How does a small protein grip a surface where greasy side chains lie among charged ones? It has to cover the hydrocarbon without stranding a charge away from water. That is the problem posed by our target, a response regulator receiver domain-containing protein from Pseudomonadaceae.

Here is the target sequence: MNKILLIDDDEDILVELQESMMLLGFVCRCASNAKLALIELDRNPDIALIISDLRMPDQSGLRLLQILNERYTEGHRIPIIITSGHADMDDVITLFRNGAADFLPKPIHYEHLVEQLKRFFPEHQMG

And here is our starting minibinder, 64 residues long: PLLNGKETDADRLNYIRIAKPMITVKKSVLRKLQAAGDPDHDAIEETKAQIAKLQASLAELEAA

Computed backbone of the complex, before any changes:
């Protein structure tokens, strides 16, 4: 069973997103910052997707994306979806050029989340 | 330039794909701002401008 890592410094967003993911049949791990996210990745080799906020107190999501791309460059890279409420399209292009797998604008609409999860897990039955 | 002249077809398609949900989300935010009991007029105008910019960029890329 594939796990999804959710990274956001807003605990209310993490709870809401985790509830949505559970309804869709996914198991999640949560981290409130980049340091804790890296610990979760070390402890959970079955994490198959990361959904991360762009702004975090210790490191930006862009910086985390860069760290993870260096860590997994040999074909074992975990796809990373970036979320943000303040990104413009220039920011989104920069994220893709730094290896982001996708982008979800905040507030995250349920239909947009489902659409993206279907892209990464086409065999998964939602719900 | 919008896509820095170094884009692939995938980059252009990703832009088009992401711009649509960004417009949807910003329109939802705009409706909530306009319905607030004490409207923040600066935020309303900023959100309208962001939607217009996204719509113009999307129209340009889809026409190309």
């Amino acid at each position: 069973m594939n796990k999804i890592l959710l990274i956001d410094d807003d605990e209310d967003i993490l709870v809401e997103l985790q509830e949505s993911m559970m309804l869709l049949g996914f198991v999640c791990r949560c981290a409130s910052n980049a340091k804790l996210a890296l610990i979760e990745l070390d402890r959970n080799p079955d994490i198959a997707l990361i959904i991360s906020d762009l702004r975090m107190p210790d490191q930006s999501g862009l910086r985390l994306l860069q760290i993870l791309n260096e860590r997994y460059t040999e074909g074992h890279r975990i796809p990373i979806i970036i979320t943000s409420g303040h990104a413009d399209m220039d920011d989104v292009i920069t994220l893709f050029r730094n290896g982001a797998a996708d982008f979800l604008p905040k507030p995250i609409h349920y239909e947009h989340l489902v659409e993206q999860l279907k892209r990464f897990f086409p065999e998964h039955q939602m719900g | 330039p919008l896509l820095n002249g170094k884009e692939t077809d995938a980059d252009r398609l990703n832009y088009i794909r992401i711009a649509k949900p960004m417009i949807t989300v910003k329109k939802s935010v705009l409706r909530k701002l306009q319905a607030a009991g004490d409207p923040d007029h600066d935020a309303i105008e900023e959100t309208k401008a962001q939607i217009a910019k996204l719509q113009a960029s999307l129209a340009e890329l889809e026409a190309a």

The structures and outcomes you will hear about are all computed, with no measurement behind them. At the start, the binder's first helix lies across target residues M89, V92, I93, F96, F103, P105 and P107, with a little help from its N-terminal loop and second helix. Each step modifies the best design so far, and only improvements carry forward.

We begin with N to E at position 4 and Y to K at position 15. The loop residue N4 has no stable partner, while Y15, in the first helix, rests on target M89 and I93. Predicted binding hardly moves, so neither substitution is kept. E4 remains unengaged, and K15 preserves both contacts while adding a salt bridge to target D90. Lysine's long carbon chain may partly stand in for the ring.

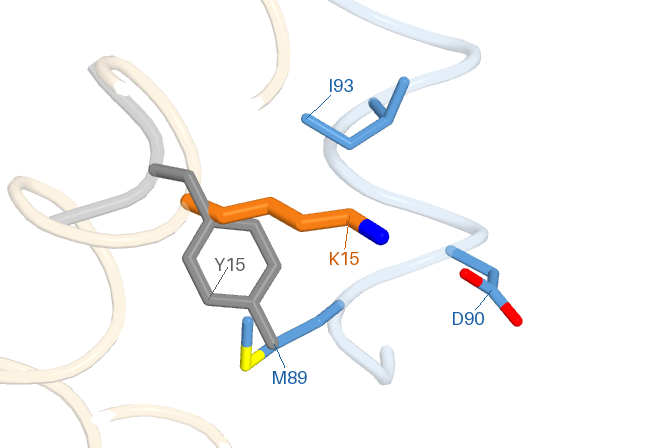
Y to K at position 15, with the old side chain in gray, the new in orange, and target M89, D90 and I93 in blue. The close-ups each come from a single predicted structure, whose polar contacts are dashed; only those that persist from model to model count as bonds in the text.

Next comes R to Y at position 17. This first-helix arginine forms a salt bridge with target D102, but also sits near the positive charge of target R119. The substitution is predicted to impair binding. Tyrosine touches target F96 and D102 and hydrogen bonds to the latter, and binder K26 gains a hydrogen bond to the target's G85 backbone. However, binder I18 leaves target M89, and binder P21 and T24 leave target H112. Those losses, along with the salt bridge, may outweigh the gains.

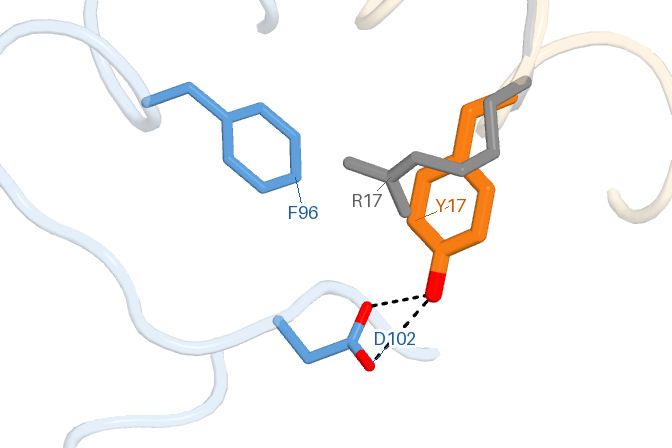
R to Y at position 17 near target F96 and D102, with the old binder overlaid on the new pose.

Now take Y to F at position 15 together with R to E at position 17, altering the residues that meet target M89 and I93, and D102, respectively. The pair is predicted to impair binding severely, and the binder can no longer be placed reliably. Glutamate may repel D102, though we cannot separate that from the loss of tyrosine's hydroxyl.

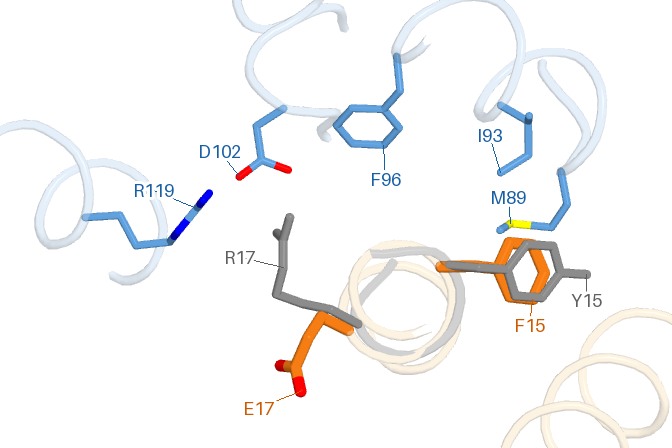
Y to F at position 15 and R to E at position 17, overlaid on the earlier pose near target M89, I93, F96, D102 and R119.

At the binder's C-terminus we try A to Q at position 64, where alanine makes no lasting contact with the target. Predicted binding is essentially unchanged. Glutamine finds no partner either, presumably because this end lies away from the interface.

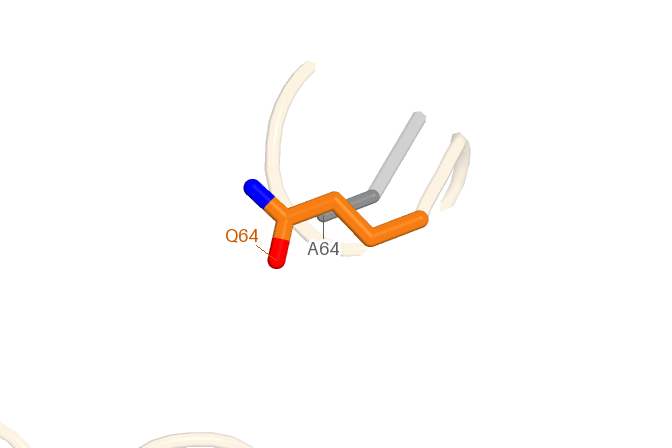
A to Q at position 64, with no target residue near enough to draw.

This step involves both helices: N to D at position 14, which touches target F96, and L to F at position 54, which touches target M89. Together they are predicted to impair binding. The resulting arrangement is uncertain, so we can only suspect the charge beside an aromatic ring, the extra bulk in the second helix, or both.

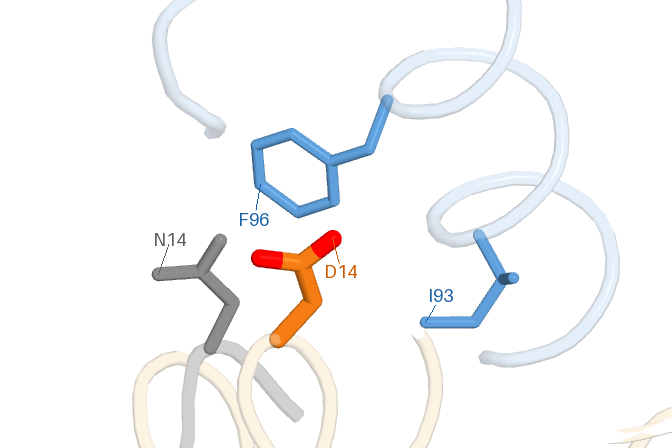
N to D at position 14, beside target I93 and F96.

What about M to K at position 22? Here methionine reaches from the first helix to target F103 and P105. Lysine is predicted to impair binding sharply, and no dependable complex emerges. Both side chains are long and flexible, so the likely trouble is bringing a charged tip into a hydrophobic patch.

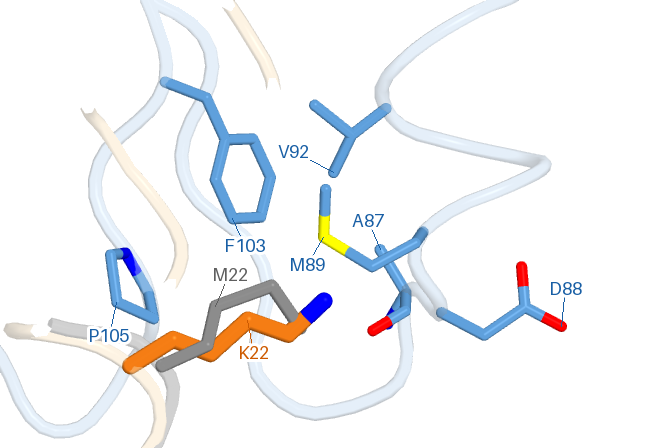
M to K at position 22, overlaid on the earlier pose among target A87, D88, M89, V92, F103 and P105.

Still working from the starting sequence, we make L to F at position 3 and P to A at position 21. The loop leucine lies against target I93, and the first-helix proline against target H112. This is predicted to improve binding greatly, and becomes the best design so far. A21 keeps the H112 contact, while F3 only grazes target R97. Elsewhere in the loop, L2 settles on target I93, N4 hydrogen bonds to R97, and E7 forms a salt bridge with it. Binder N14, I18 and T24 give up contacts with target F96, M89 and H112, respectively. Proline lacks the backbone NH that a helix uses for hydrogen bonding, so removing it may reseat the helix, but this step alone cannot assign the credit.

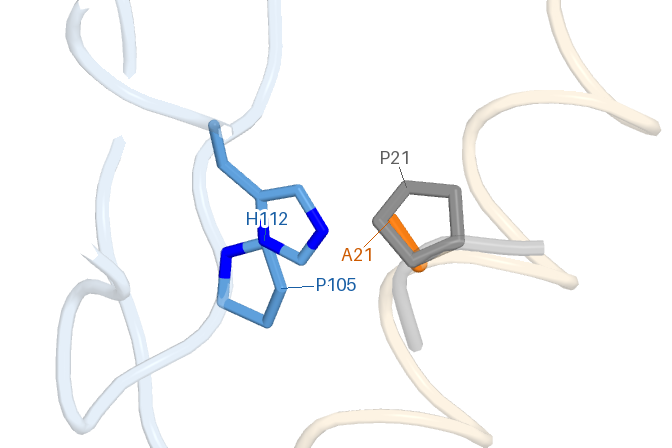
P to A at position 21, beside target P105 and H112.

Carrying both substitutions forward, we try M to G at position 22. Methionine now contacts target D88, V92, F103 and P105. Removing its side chain is predicted to impair binding heavily, leaving the binder's placement unresolved. Glycine probably leaves a gap, and its flexibility may also loosen the helix.

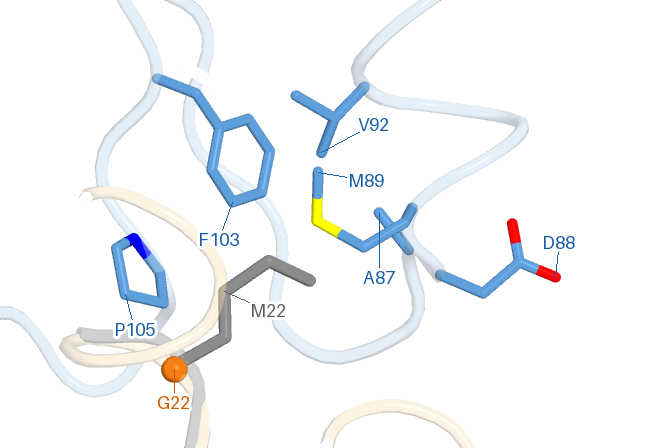
M to G at position 22, overlaid on the earlier pose among target A87, D88, M89, V92, F103 and P105.

Then comes F to L at position 3, restoring the original residue where phenylalanine skims target R97. The reversal is predicted to improve binding, and we keep it. L3 only brushes target I93 and R97, but its neighbor L2 now also reaches target M89 and D90, while binder N4 loses its hydrogen bond. The smaller side chain may let the loop sit better. We can now credit the earlier gain to alanine at position 21, the only remaining difference from the start.

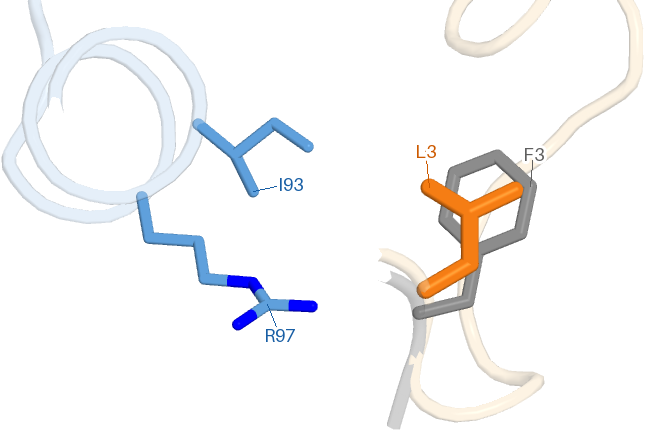
F to L at position 3, near target I93 and R97.

On that design we make L to Q at position 2 and T to V at position 24. L2 covers target M89, D90 and I93, whereas T24, in the first helix, just reaches target H109. The combination is predicted to impair binding. Q2 has only a glancing contact with target R97, and V24 with H109 and H112. Losing the loop's hydrophobic contact is a plausible cause, although valine may contribute.

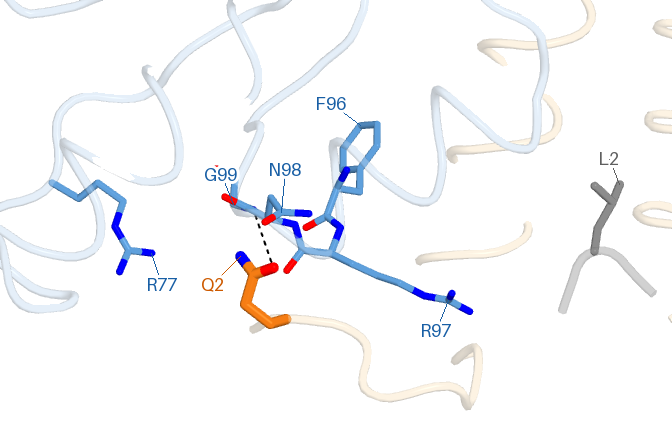
L to Q at position 2 near target R77, F96, R97, N98 and G99, with the old binder overlaid on the new pose.

Further along the loop, consider E to I at position 7, replacing the glutamate paired with target R97. Isoleucine is predicted to impair binding. It scarcely meets R97, and binder K53 also stops resting against target D88. This suggests that the charge pair helps hold the binder in place.

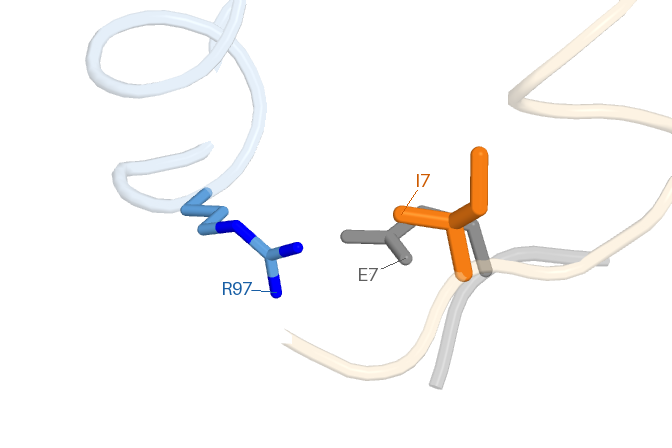
E to I at position 7, beside target R97.

Our next pair is T to E at position 24 and K to F at position 53. T24 lightly touches target H109, and K53, in the second helix, lies against target D88 and forms a salt bridge with it. These substitutions are predicted to impair binding greatly, with no trustworthy arrangement to inspect. Trading the aspartate's partner for an aromatic ring could be costly, but so could the new glutamate.

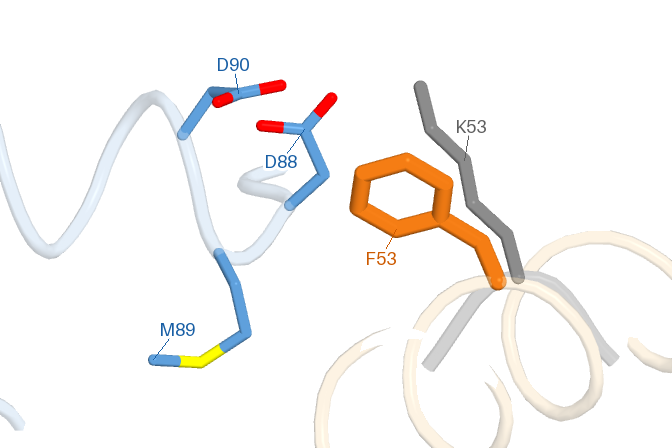
K to F at position 53, overlaid on the earlier pose near target D88, M89 and D90.

Now we combine L to S at position 2 with T to F at position 24. Recall that the leucine spans target M89, D90 and I93, and the threonine grazes target H109. This step is predicted to impair binding severely. F24 does rest on target H109 and H112, but S2 merely skims target D90 and R97. The ring apparently cannot make up for the missing leucine, and may bring a cost of its own.

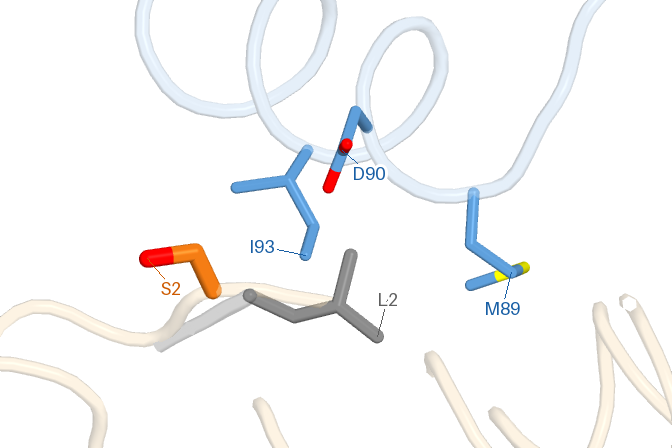
L to S at position 2, with target M89, D90 and I93.

Suppose we make E to K at position 7 and A to F at position 21, changing the partners of target R97 and H112, respectively. The result is predicted to impair binding by a wide margin. K7 has no stable partner, F21 spreads over target L104, P105 and H112, and binder V25 loses target H109. Repulsion between lysine and R97 is one likely factor, and the bulky ring may also displace the helix.

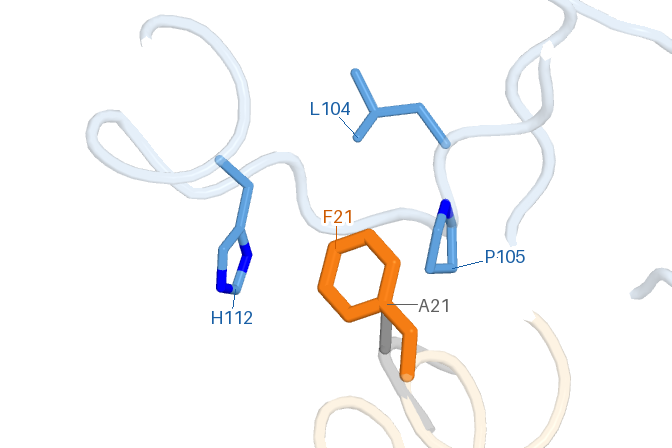
A to F at position 21, beside target L104, P105 and H112.

We also try M to K at position 22 on the best design so far, where methionine sits among target D88, V92, F103 and P105. Once again it is predicted to impair binding sharply. This time the binder adopts a different pose, with K22 touching target F96 and F103, pairing with D102 and hydrogen bonding to the F103 backbone. The charge seems to find partners only at the expense of the original fit.

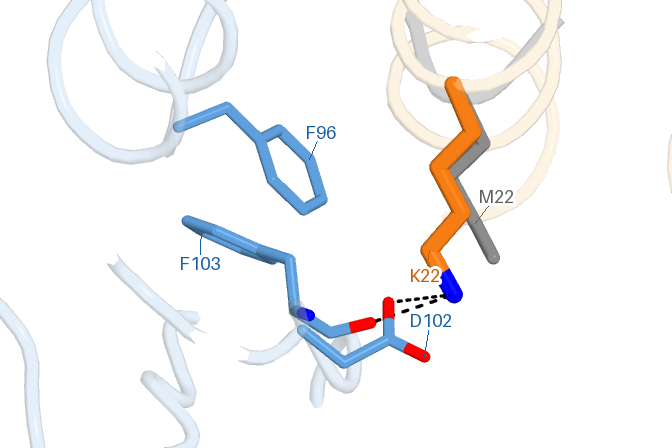
M to K at position 22 near target F96, D102 and F103, with the old binder overlaid on the new pose.

Now consider R to M at position 17 with A to I at position 21. The arginine pairs with target D102 close to R119, and the alanine meets target H112. Predicted binding stays about level, so neither is kept. M17 makes no lasting contact, while I21 touches target P105 and H112. Either that added contact offsets the lost salt bridge, or nearby R119 limits the bridge's worth; these contacts cannot settle the question.

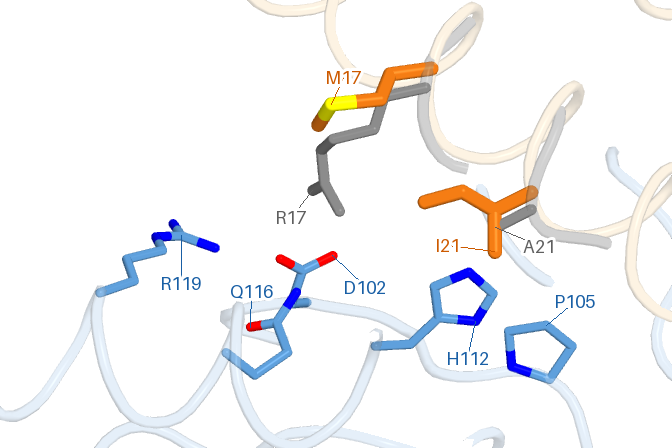
R to M at position 17 and A to I at position 21, with target D102, P105, H112, Q116 and R119.

That brings us to the best design overall: PLLNGKETDADRLNYIRIAKAMITVKKSVLRKLQAAGDPDHDAIEETKAQIAKLQASLAELEAA

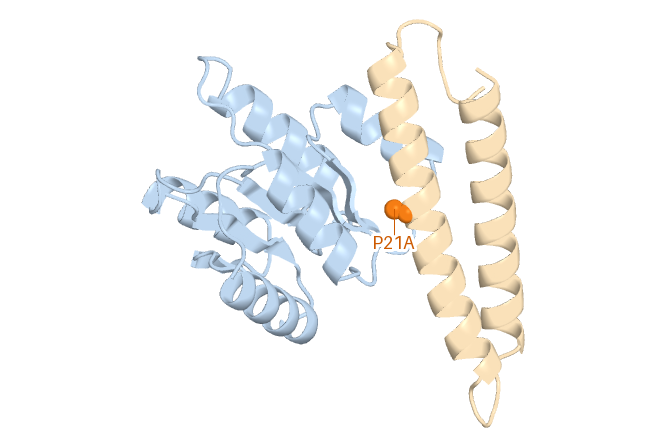
The final complex, with the target in pale blue, the binder in pale orange, and the side chain that differs from the start as orange spheres.

A single substitution, P to A at position 21, separates it from the start, yet is predicted to improve binding greatly, with a confidently modelled interface.

So what does this target want? The predictions favor a first helix free of proline at position 21, presenting Y15, I18, A19, M22, V25 and V29 to the target's hydrophobic surface from M89 to P107. Position 22 favors methionine's long, nonpolar side chain over lysine or glycine. Alanine suits position 21, and larger replacements were tried only alongside other substitutions.

Around that core, the predictions favor leucines at binder positions 2 and 3, with L2 covering target M89 and I93, and an acidic residue at position 7 facing target R97. Binder K53 opposite target D88 looks worth keeping, although its evidence, like that for L2, comes from paired substitutions. Binder R17 complements target D102 but may be replaceable. Avoid charging or emptying position 22, making position 2 polar, or removing the partner of R97, and be wary of large rings that gain local contacts while the binder loses others.